# Shaping an antibody Fv against a LIC12192 family protein

The target is a bacterial sporadic carbohydrate cluster protein of the LIC12192 family, possibly just one domain of it.

Target sequence: MKGVRGYIFSRSFLGERVPQHVQNIVIRDYCQRNGLHYLLSATEYAMEDCHLILQQVLDELANLDGMILYSLFQLPMDSEIRNRFYDRILSSQKNCYFAVEGLQLNNREDAERIENLWKIKLILPYCLHY

Starting Fv: VH: EVKLHQSGAELVNPGASVKISCKAPGYSSSSKNMEWVKQRPGHGLEWIGEIHPNLGTTNYNEKFKDKATFTADTSSNTAYMQLSSLTSDDSAVYYCAKKNLSYWGQGTTVTVSS VL: DIELTQSPSSMYASLGERVTITCKASQDIRKFLNWFQQKPGKSPKTLIYHTNKLKDGVPSRFSGSGSGQDYSLIISSLEFEDMGIYYCLQYYSLPRTFGGGTKLELK

Backbone model:
């Protein structure tokens, strides 16, 4: 039985700071409730906009059943880079989950839904400032 | 290779309903949607839709949204498709499949008597 | 809905022959295309996913290529067990759609 690799941040994302152990608790709980074999998480470097560990997990996918991110808002800020991530997941036939949002990436329509959530998230600060 | 096991063949009357089951080891734990496909001679293959095992969310091909209803029972690792108001056009082999149609069930033949 | 047009609809080929089957999509599907084989009375068996990725346990004589709207399945040296019907499938958008099939028969 292969398993699902977790992915967490050692840094803030979109103004949120979440301790690593809290991220892992949330991921572990999601995996237990959904019958997923949780492998330990990979932690992204603290450097801003760095996703080297995300890429390393993508390169590991052949040996996994999938991956689970703490939040979909830990994906890269650049939508073109996010679309390449979706293409890697969707072409791999492996699973991808987002623990906080309770979402998964199974098809192109899921990727579009995730992108819509990103658009809303990025617009909200400007709507509250006038 | 993951084995998907479907319920047996059905012979049914017009206007009736039928419920096809598809059991897969680890269905609920994989979190991949169960997909359903119709195959008729001369009409090729048609994707009916999909259901997520734990979330219960569904995507129906618009052509089938008034014909098919998906459910799932996570405790038994079983997905179901109910076909309603059967007509001769519903006579077909129905498949369940997983992982973007990479693993297929053995098929369930539904025959609607005339 | 995205339409897939397969060619040819049927063909005859000899053992050892190189066989090419094509699938044309009505729009760019960015390589989200699978190929599968179906033998009479059997369920489909996926051979190739995402245009050119060989599924585990599938013989290396099978390969796929393509991009945009144009895709091909190639059998480099036909064997007797390769007889059957071949289908393409797009999973770029919902609903998922299938080609009309290509029946491959021994000459």
């Amino acid at each position: 039985m292969k398993g699902v690799r977790g992915y967490i941040f050692s840094r803030s994302f979109l103004g949120e700071r979440v301790p690593q152990h809290v991220q892992n608790i949330v991921i572990r709980d999601y995996c237990q409730r959904n019958g997923l074999h949780y492998l330990l998480s990979a932690t992204e470097y603290a450097m801003e906009d760095c996703h080297l560990i995300l890429q390393q997990v993508l390169d590991e996918l052949a040996n996994l059943d999938g991956m689970i991110l703490y939040s979909l808002f830990q994906l890269p800020m650049d939508s073109e880079i996010r679309n390449r991530f979706y293409d890697r997941i969707l072409s791999s036939q492996k699973n991808c989950y987002f623990a906080v949002e309770g979402l998964q990436l199974n098809n192109r329509e899921d990727a579009e839904r995730i992108e819509n959530l990103w658009k809303i998230k990025l617009i909200l600060p400007y709507c509250l400032h006038y | 290779e993951v084995k998907l096991h479907q319920s047996g063949a059905e012979l049914v009357n017009p206007g009736a309903s039928v419920k096809i089951s598809c059991k897969a080891p680890g269905y609920s734990s994989s979190s991949k949607n169960m997909e359903w496909v119709k195959q008729r001679p001369g009409h090729g293959l048609e994707w009916i839709g999909e259901i997520h095992p734990n979330l219960g969310t569904t995507n129906y091909n618009e052509k089938f949204k008034d014909k098919a209803t998906f459910t799932a029972d996570t405790s038994s690792n079983t997905a179901y498709m109910q076909l309603s108001s059967l007509t001769s056009d519903d006579s077909a082999v129905y498949y369940c499949a997983k992982k973007n149609l990479s693993y297929w069930g053995q098929g369930t033949t539904v025959t609607v008597s005339s | 809905d995205i339409e897939l047009t397969q060619s040819p609809s049927s063909m005859y080929a000899s053992l050892g022959e190189r066989v090419t089957i094509t699938c044309k999509a009505s729009q760019d599907i960015r390589k989200f295309l699978n190929w599968f084989q179906q033998k009479p009375g059997k369920s489909p068996k996926t051979l190739i996913y995402h245009t050119n990725k060989l599924k585990d346990g599938v013989p290396s004589r099978f390969s796929g290529s393509g991009s945009g709207q144009d895709y091909s399945l190639i059998i480099s040296s036909l064997e007797f067990e390769d007889m059957g019907i071949y289908y393409c499938l797009q999973y770029y958008s919902l609903p998922r759609t299938f080609g009309g099939g290509t029946k491959l028969e021994l000459k």

The site spans helices, strands and loops, mainly within target residues 33–36 and 87–113. Heavy and light chain residues carry the prefixes H: and L:, target residues carry none, and numbering is sequential along each chain. All structures and binding changes here are computed, not measured.

Each trial mutates the parent, the best design so far. The first parent has no reliably predicted position on the target.

## Trial 1: H:N59D + L:L94W

The H:N59D + L:L94W variant is predicted to bind less tightly than the parent. It adds negative charge to CDR-H2 and a bulky indole to CDR-L3, but neither design docks convincingly, so contacts cannot explain the loss. The parent stays.

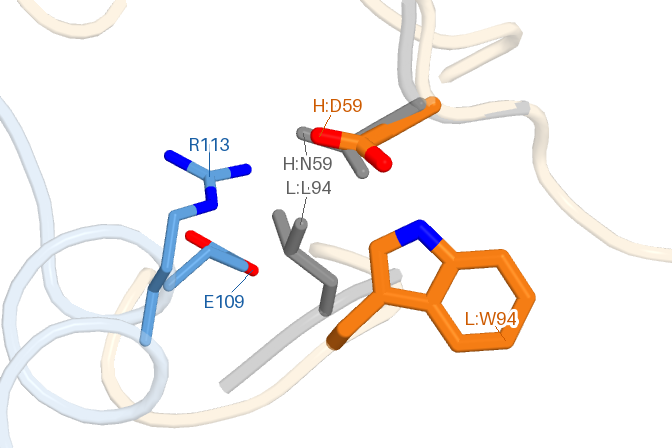
H:N59D + L:L94W near E109 and R113, with the parent laid onto the variant's pose, old side chains gray, new ones orange and target residues blue. Here and below, any dashes link polar atoms that lie close in one sampled model; the text follows the consensus of the predictions, so the two can differ.

## Trial 2: L:Y92F

L:Y92F has essentially no effect on predicted binding. With the hydroxyl gone, this CDR-L3 ring lies against R108, a reasonable partner for an aromatic. The parent offers no reliable contacts for comparison, and tyrosine stays.

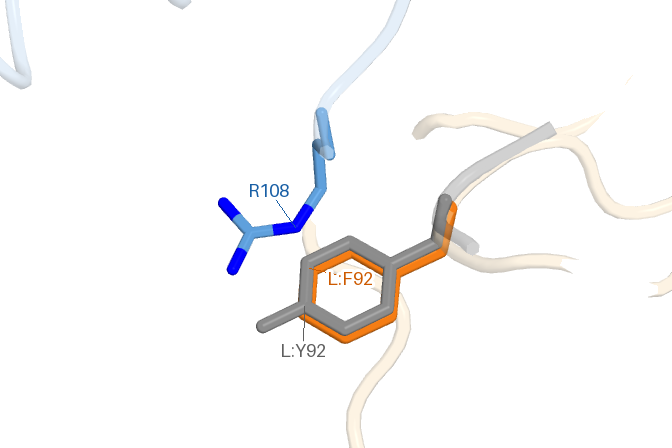
L:Y92F beside R108.

## Trial 3: L:Y91L + L:S93I

For L:Y91L + L:S93I, the computed verdict is a loss. Two hydroxyl-bearing CDR-L3 residues become aliphatic, and the docking remains too uncertain to say why this hurts. Both mutations are dropped.

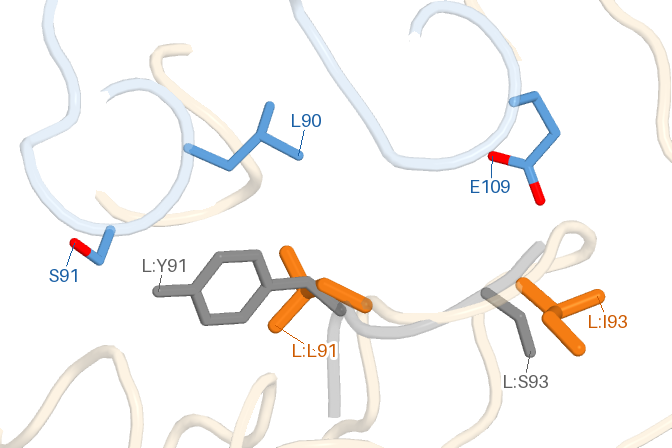
L:Y91L + L:S93I with L90, S91 and E109.

## Trial 4: H:E50W + H:N59L

Here H:E50W + H:N59L lowers predicted binding. Hydrophobic side chains replace an acid and an amide in CDR-H2, again without a dependable pose to interpret. Neither is kept.

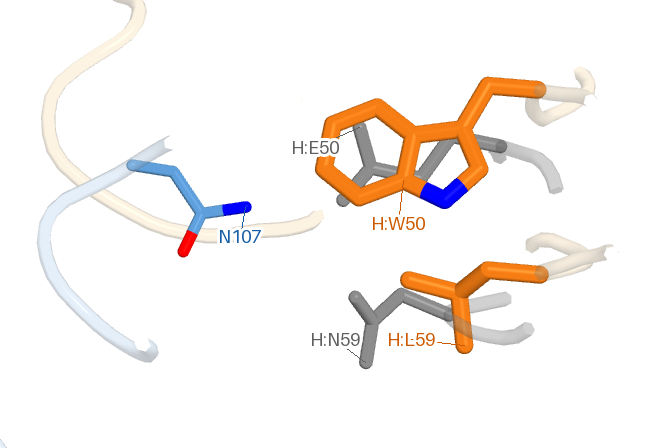
H:E50W + H:N59L near N107.

## Trial 5: H:S28T

The H:S28T variant is predicted to bind more tightly, and becomes the parent. The Fv now has a credible pose, with H:T28 in CDR-H1 grazing N34 and G35. So light a touch hardly explains the gain. Threonine's branching may steady the loop while preserving the hydroxyl.

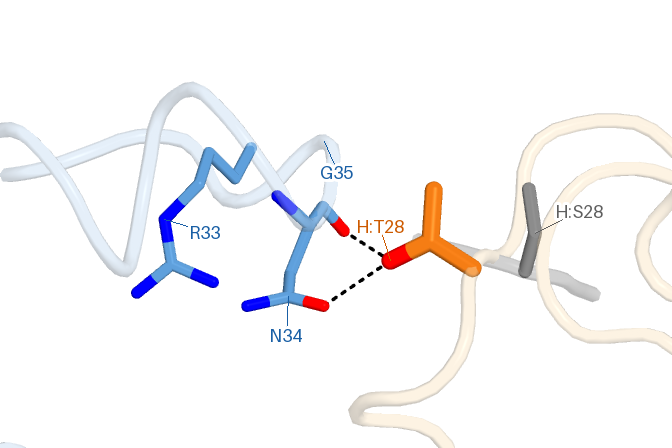
H:S28T beside R33, N34 and G35.

## Trial 6: H:S31Y + L:L94K

H:S31Y + L:L94K sharply weakens predicted binding. In the parent, H:S31 brushes Q104, while L:L94 rests against E109 and hydrogen-bonds to it through the backbone. The variant has no trustworthy pose, although lysine might seem a natural partner for glutamate. Crowding by tyrosine or loss of the leucine packing could be responsible. Both mutations are discarded.

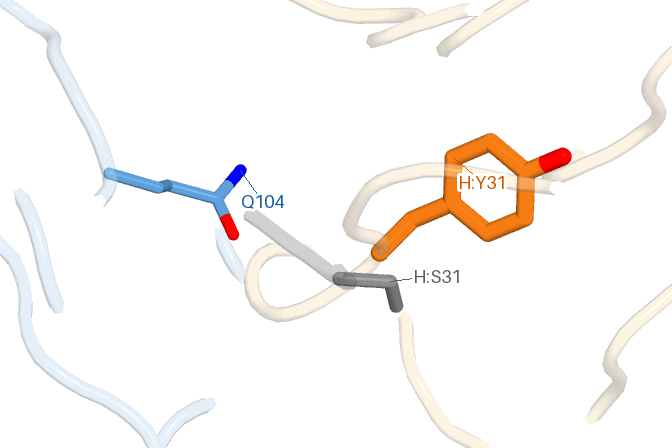
H:S31Y near Q104, with the variant laid onto the parent's pose.

## Trial 7: H:K32L + H:N33L

The prediction for H:K32L + H:N33L is a gain, and both carry forward. In CDR-H1, H:K32 hydrogen-bonds to the L105 backbone, whereas H:L32 has no persistent contact. H:L33 keeps the asparagine's packing on N106 but gives up its hydrogen bond.

Elsewhere, H:N100 gains a hydrogen bond to the N106 backbone and L:R96 forms a salt bridge with E109. The bonds from H:E50 to N107 and H:N54 to Y30 disappear, as does L:F32's packing on S91. The benefit may come from this rearrangement, and neither leucine can be credited alone.

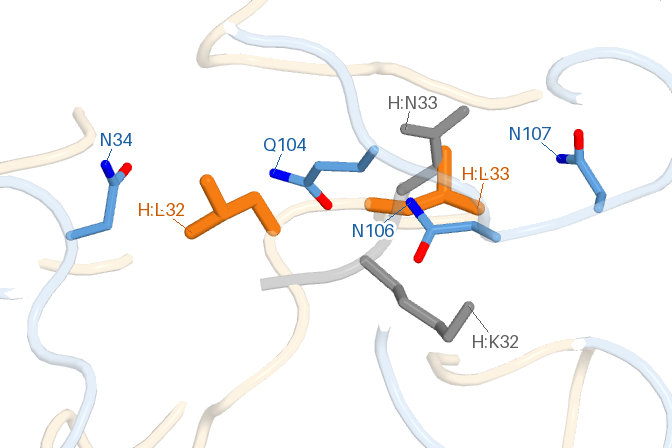
H:K32L + H:N33L with N34, Q104, N106 and N107, the parent laid onto the variant's pose.

## Trial 8: H:S30G + L:S93G

Here H:S30G + L:S93G raises predicted binding, giving a new parent. H:S30's hydrogen bond to N95 gives way to one from the H:G30 backbone to Q104, and H:S31 gains a bond to N106. L:S93 skims R108 and E109, while L:G93 skims only E109. Glycine may let CDR-H1 settle closer, though the light chain mutation could also contribute.

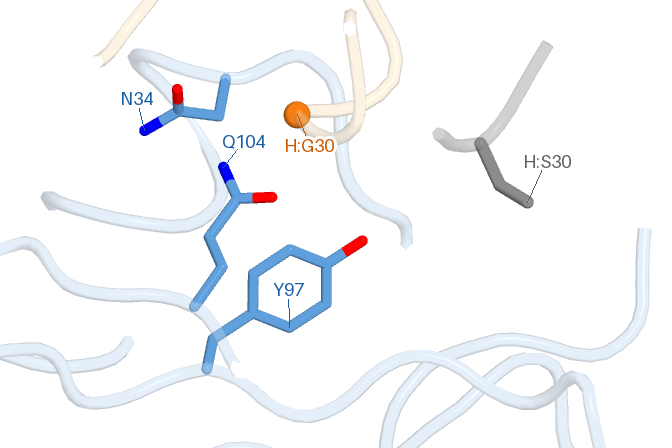
H:S30G with N34, Y97 and Q104, the parent laid onto the variant's pose.

## Trial 9: H:L33I

The H:L33I variant is predicted to bind less tightly than the parent, so leucine stays. Both isomers pack on N106, and the contacts do not distinguish them. Branching nearer the backbone presumably suits this spot less well.

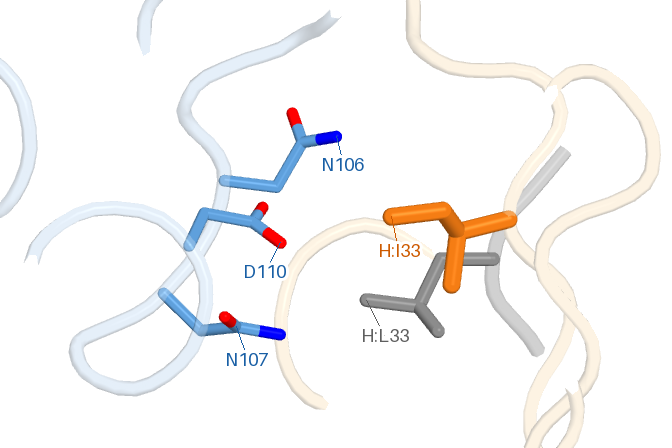
H:L33I among N106, N107 and D110.

## Trial 10: H:S29F + L:F32L

H:S29F + L:F32L greatly weakens predicted binding and is dropped. In the parent, H:S29 lightly touches N34, G35 and L36, and L:F32 in CDR-L1 packs against L90 and R108. The variant no longer docks reliably. Phenylalanine may be too large beside N34, or leucine may be a poor substitute for the flat ring against R108.

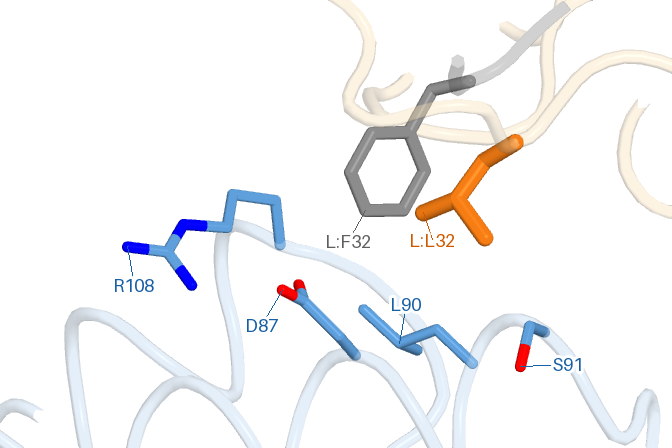
L:F32L with D87, L90, S91 and R108.

## Trial 11: H:L33Y + L:K53N

H:L33Y + L:K53N comes out as a predicted loss, and the parent stands. H:Y33 still packs on N106 and adds packing and a hydrogen bond with D110. In CDR-L2, the long L:K53 lies against S91, which asparagine scarcely reaches.

H:H52 gains a hydrogen bond to Q104 and H:K99 packs on Q93, but H:S31 loses its bond to N106. The new contacts apparently do not offset the costs, which could stem from either mutation.

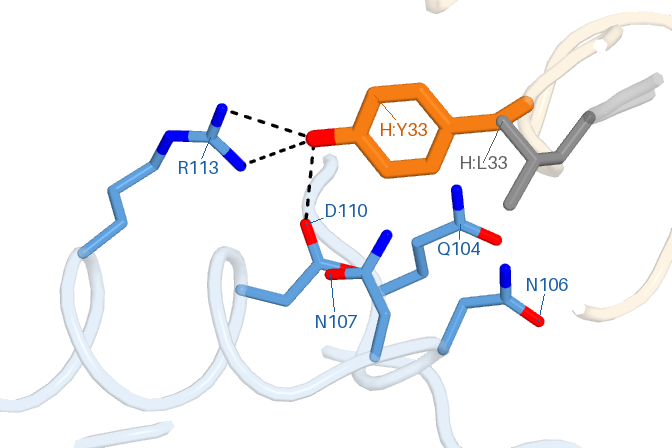
H:L33Y with Q104, N106, N107, D110 and R113.

## Trial 12: H:S31N + H:T57S

Here H:S31N + H:T57S raises predicted binding, and both are kept. H:S31 hydrogen-bonds to N106 alone, whereas the longer amide, both donor and acceptor, reaches N95 as well. Neither residue at H:57 in CDR-H2 makes a lasting contact. That points toward asparagine, though the pair is not tested separately.

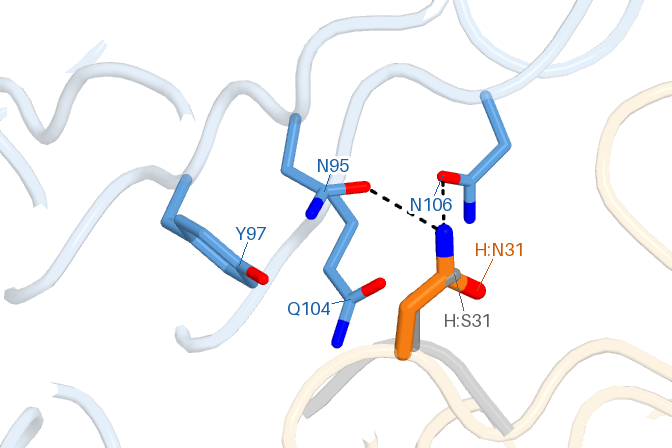
H:S31N with N95, Y97, Q104 and N106.

## Trial 13: H:L55P + H:N100S

The H:L55P + H:N100S variant is predicted to bind more tightly and replaces the parent. H:L55 only grazes L103, D110 and R113, while the H:P55 backbone hydrogen-bonds to R113, perhaps because proline stiffens CDR-H2. In CDR-H3, H:S100 gives up the asparagine's bond to the N106 backbone and has no steady partner.

CDR-H1 changes partners too. H:T28 bonds to the N34 backbone and packs on G35, and H:S29 bonds to N34. Meanwhile H:G30 loses Q104, and H:N31 loses its bonds to N95 and N106. The gain seems to reflect this whole exchange.

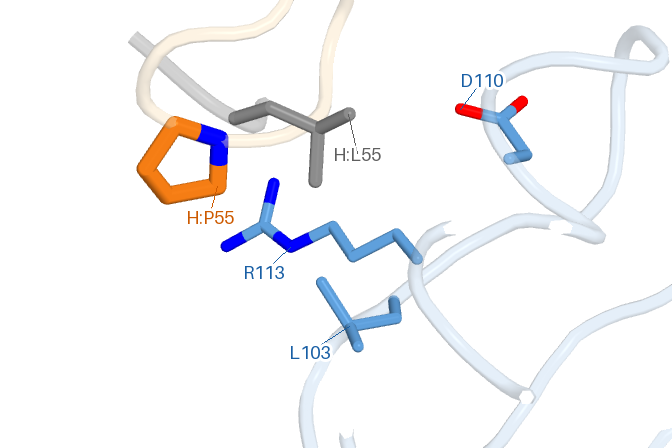
H:L55P with L103, D110 and R113.

## Trial 14: H:S102Y + L:Y49T

H:S102Y + L:Y49T severely weakens predicted binding and is not kept. Both positions meet Q93. In CDR-H3, tyrosine trades serine's hydrogen bond for packing, while the framework residue L:Y49 loses most of its contact on becoming threonine.

The pose shifts. H:S29 loses its bonds to N34 and Q104, H:H52 switches from D110 to N106, and L:F32 gains packing on D87 and S91. Moving the ring from one side of Q93 to another probably unsettles the wider interface.

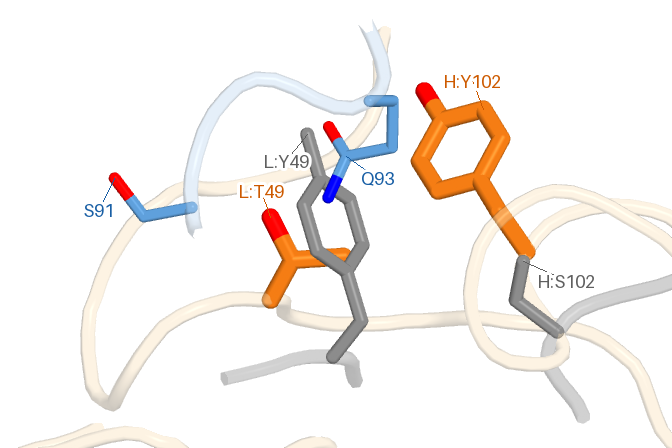
H:S102Y + L:Y49T with S91 and Q93.

## The final design

The best design comes from trial 13 and carries H:S28T + H:S30G + H:S31N + H:K32L + H:N33L + H:L55P + H:T57S + H:N100S + L:S93G. It has a confidently modelled interface and is predicted to bind far better than the start.

Final Fv: VH: EVKLHQSGAELVNPGASVKISCKAPGYTSGNLLMEWVKQRPGHGLEWIGEIHPNPGSTNYNEKFKDKATFTADTSSNTAYMQLSSLTSDDSAVYYCAKKSLSYWGQGTTVTVSS VL: DIELTQSPSSMYASLGERVTITCKASQDIRKFLNWFQQKPGKSPKTLIYHTNKLKDGVPSRFSGSGSGQDYSLIISSLEFEDMGIYYCLQYYGLPRTFGGGTKLELK

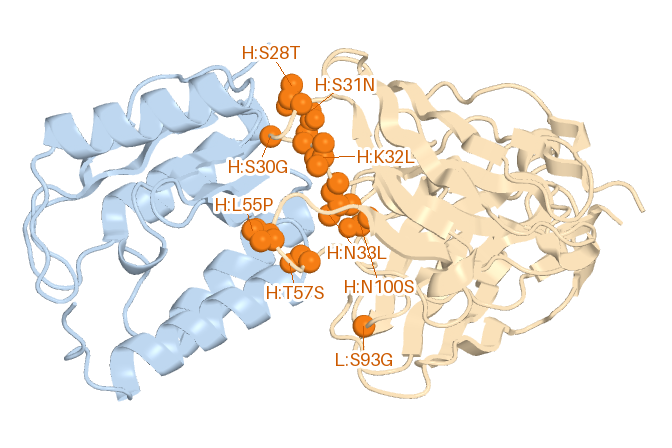
The final complex, target pale blue and binder pale orange, with side chains that differ from the start as orange spheres.

## What this target wants

The predictions favor small residues in CDR-H1, with hydroxyls at H:T28 and H:S29 bonding to N34 and the H:G30 backbone reaching N34 and Y97. Against N106, they prefer leucine to isoleucine at H:33.

CDR-H2 supplies a largely polar network. H:E50 bonds to N107, H:H52 and H:N54 to D110, and H:S57 and the H:P55 backbone to R113. H:P53 and H:N54 also lie against Q104 and L103, respectively. Q93 takes a hydrogen bond from the small H:S102 and packing from H:K99 and the L:Y49 ring.

The light chain offers aromatics to R108 through L:F32 and L:Y92, where phenylalanine also serves, and packs L:H50 and L:K53 on S91. Arginines pair with the acids, L:R30 with D87 and L:R96 with E109, which also supports L:L94.

The predictions disfavor the pairs that put aromatics at H:29, H:31 or H:102 while replacing L:F32, L:L94 or L:Y49. These give the largest losses, though which half of each pair is responsible remains unresolved.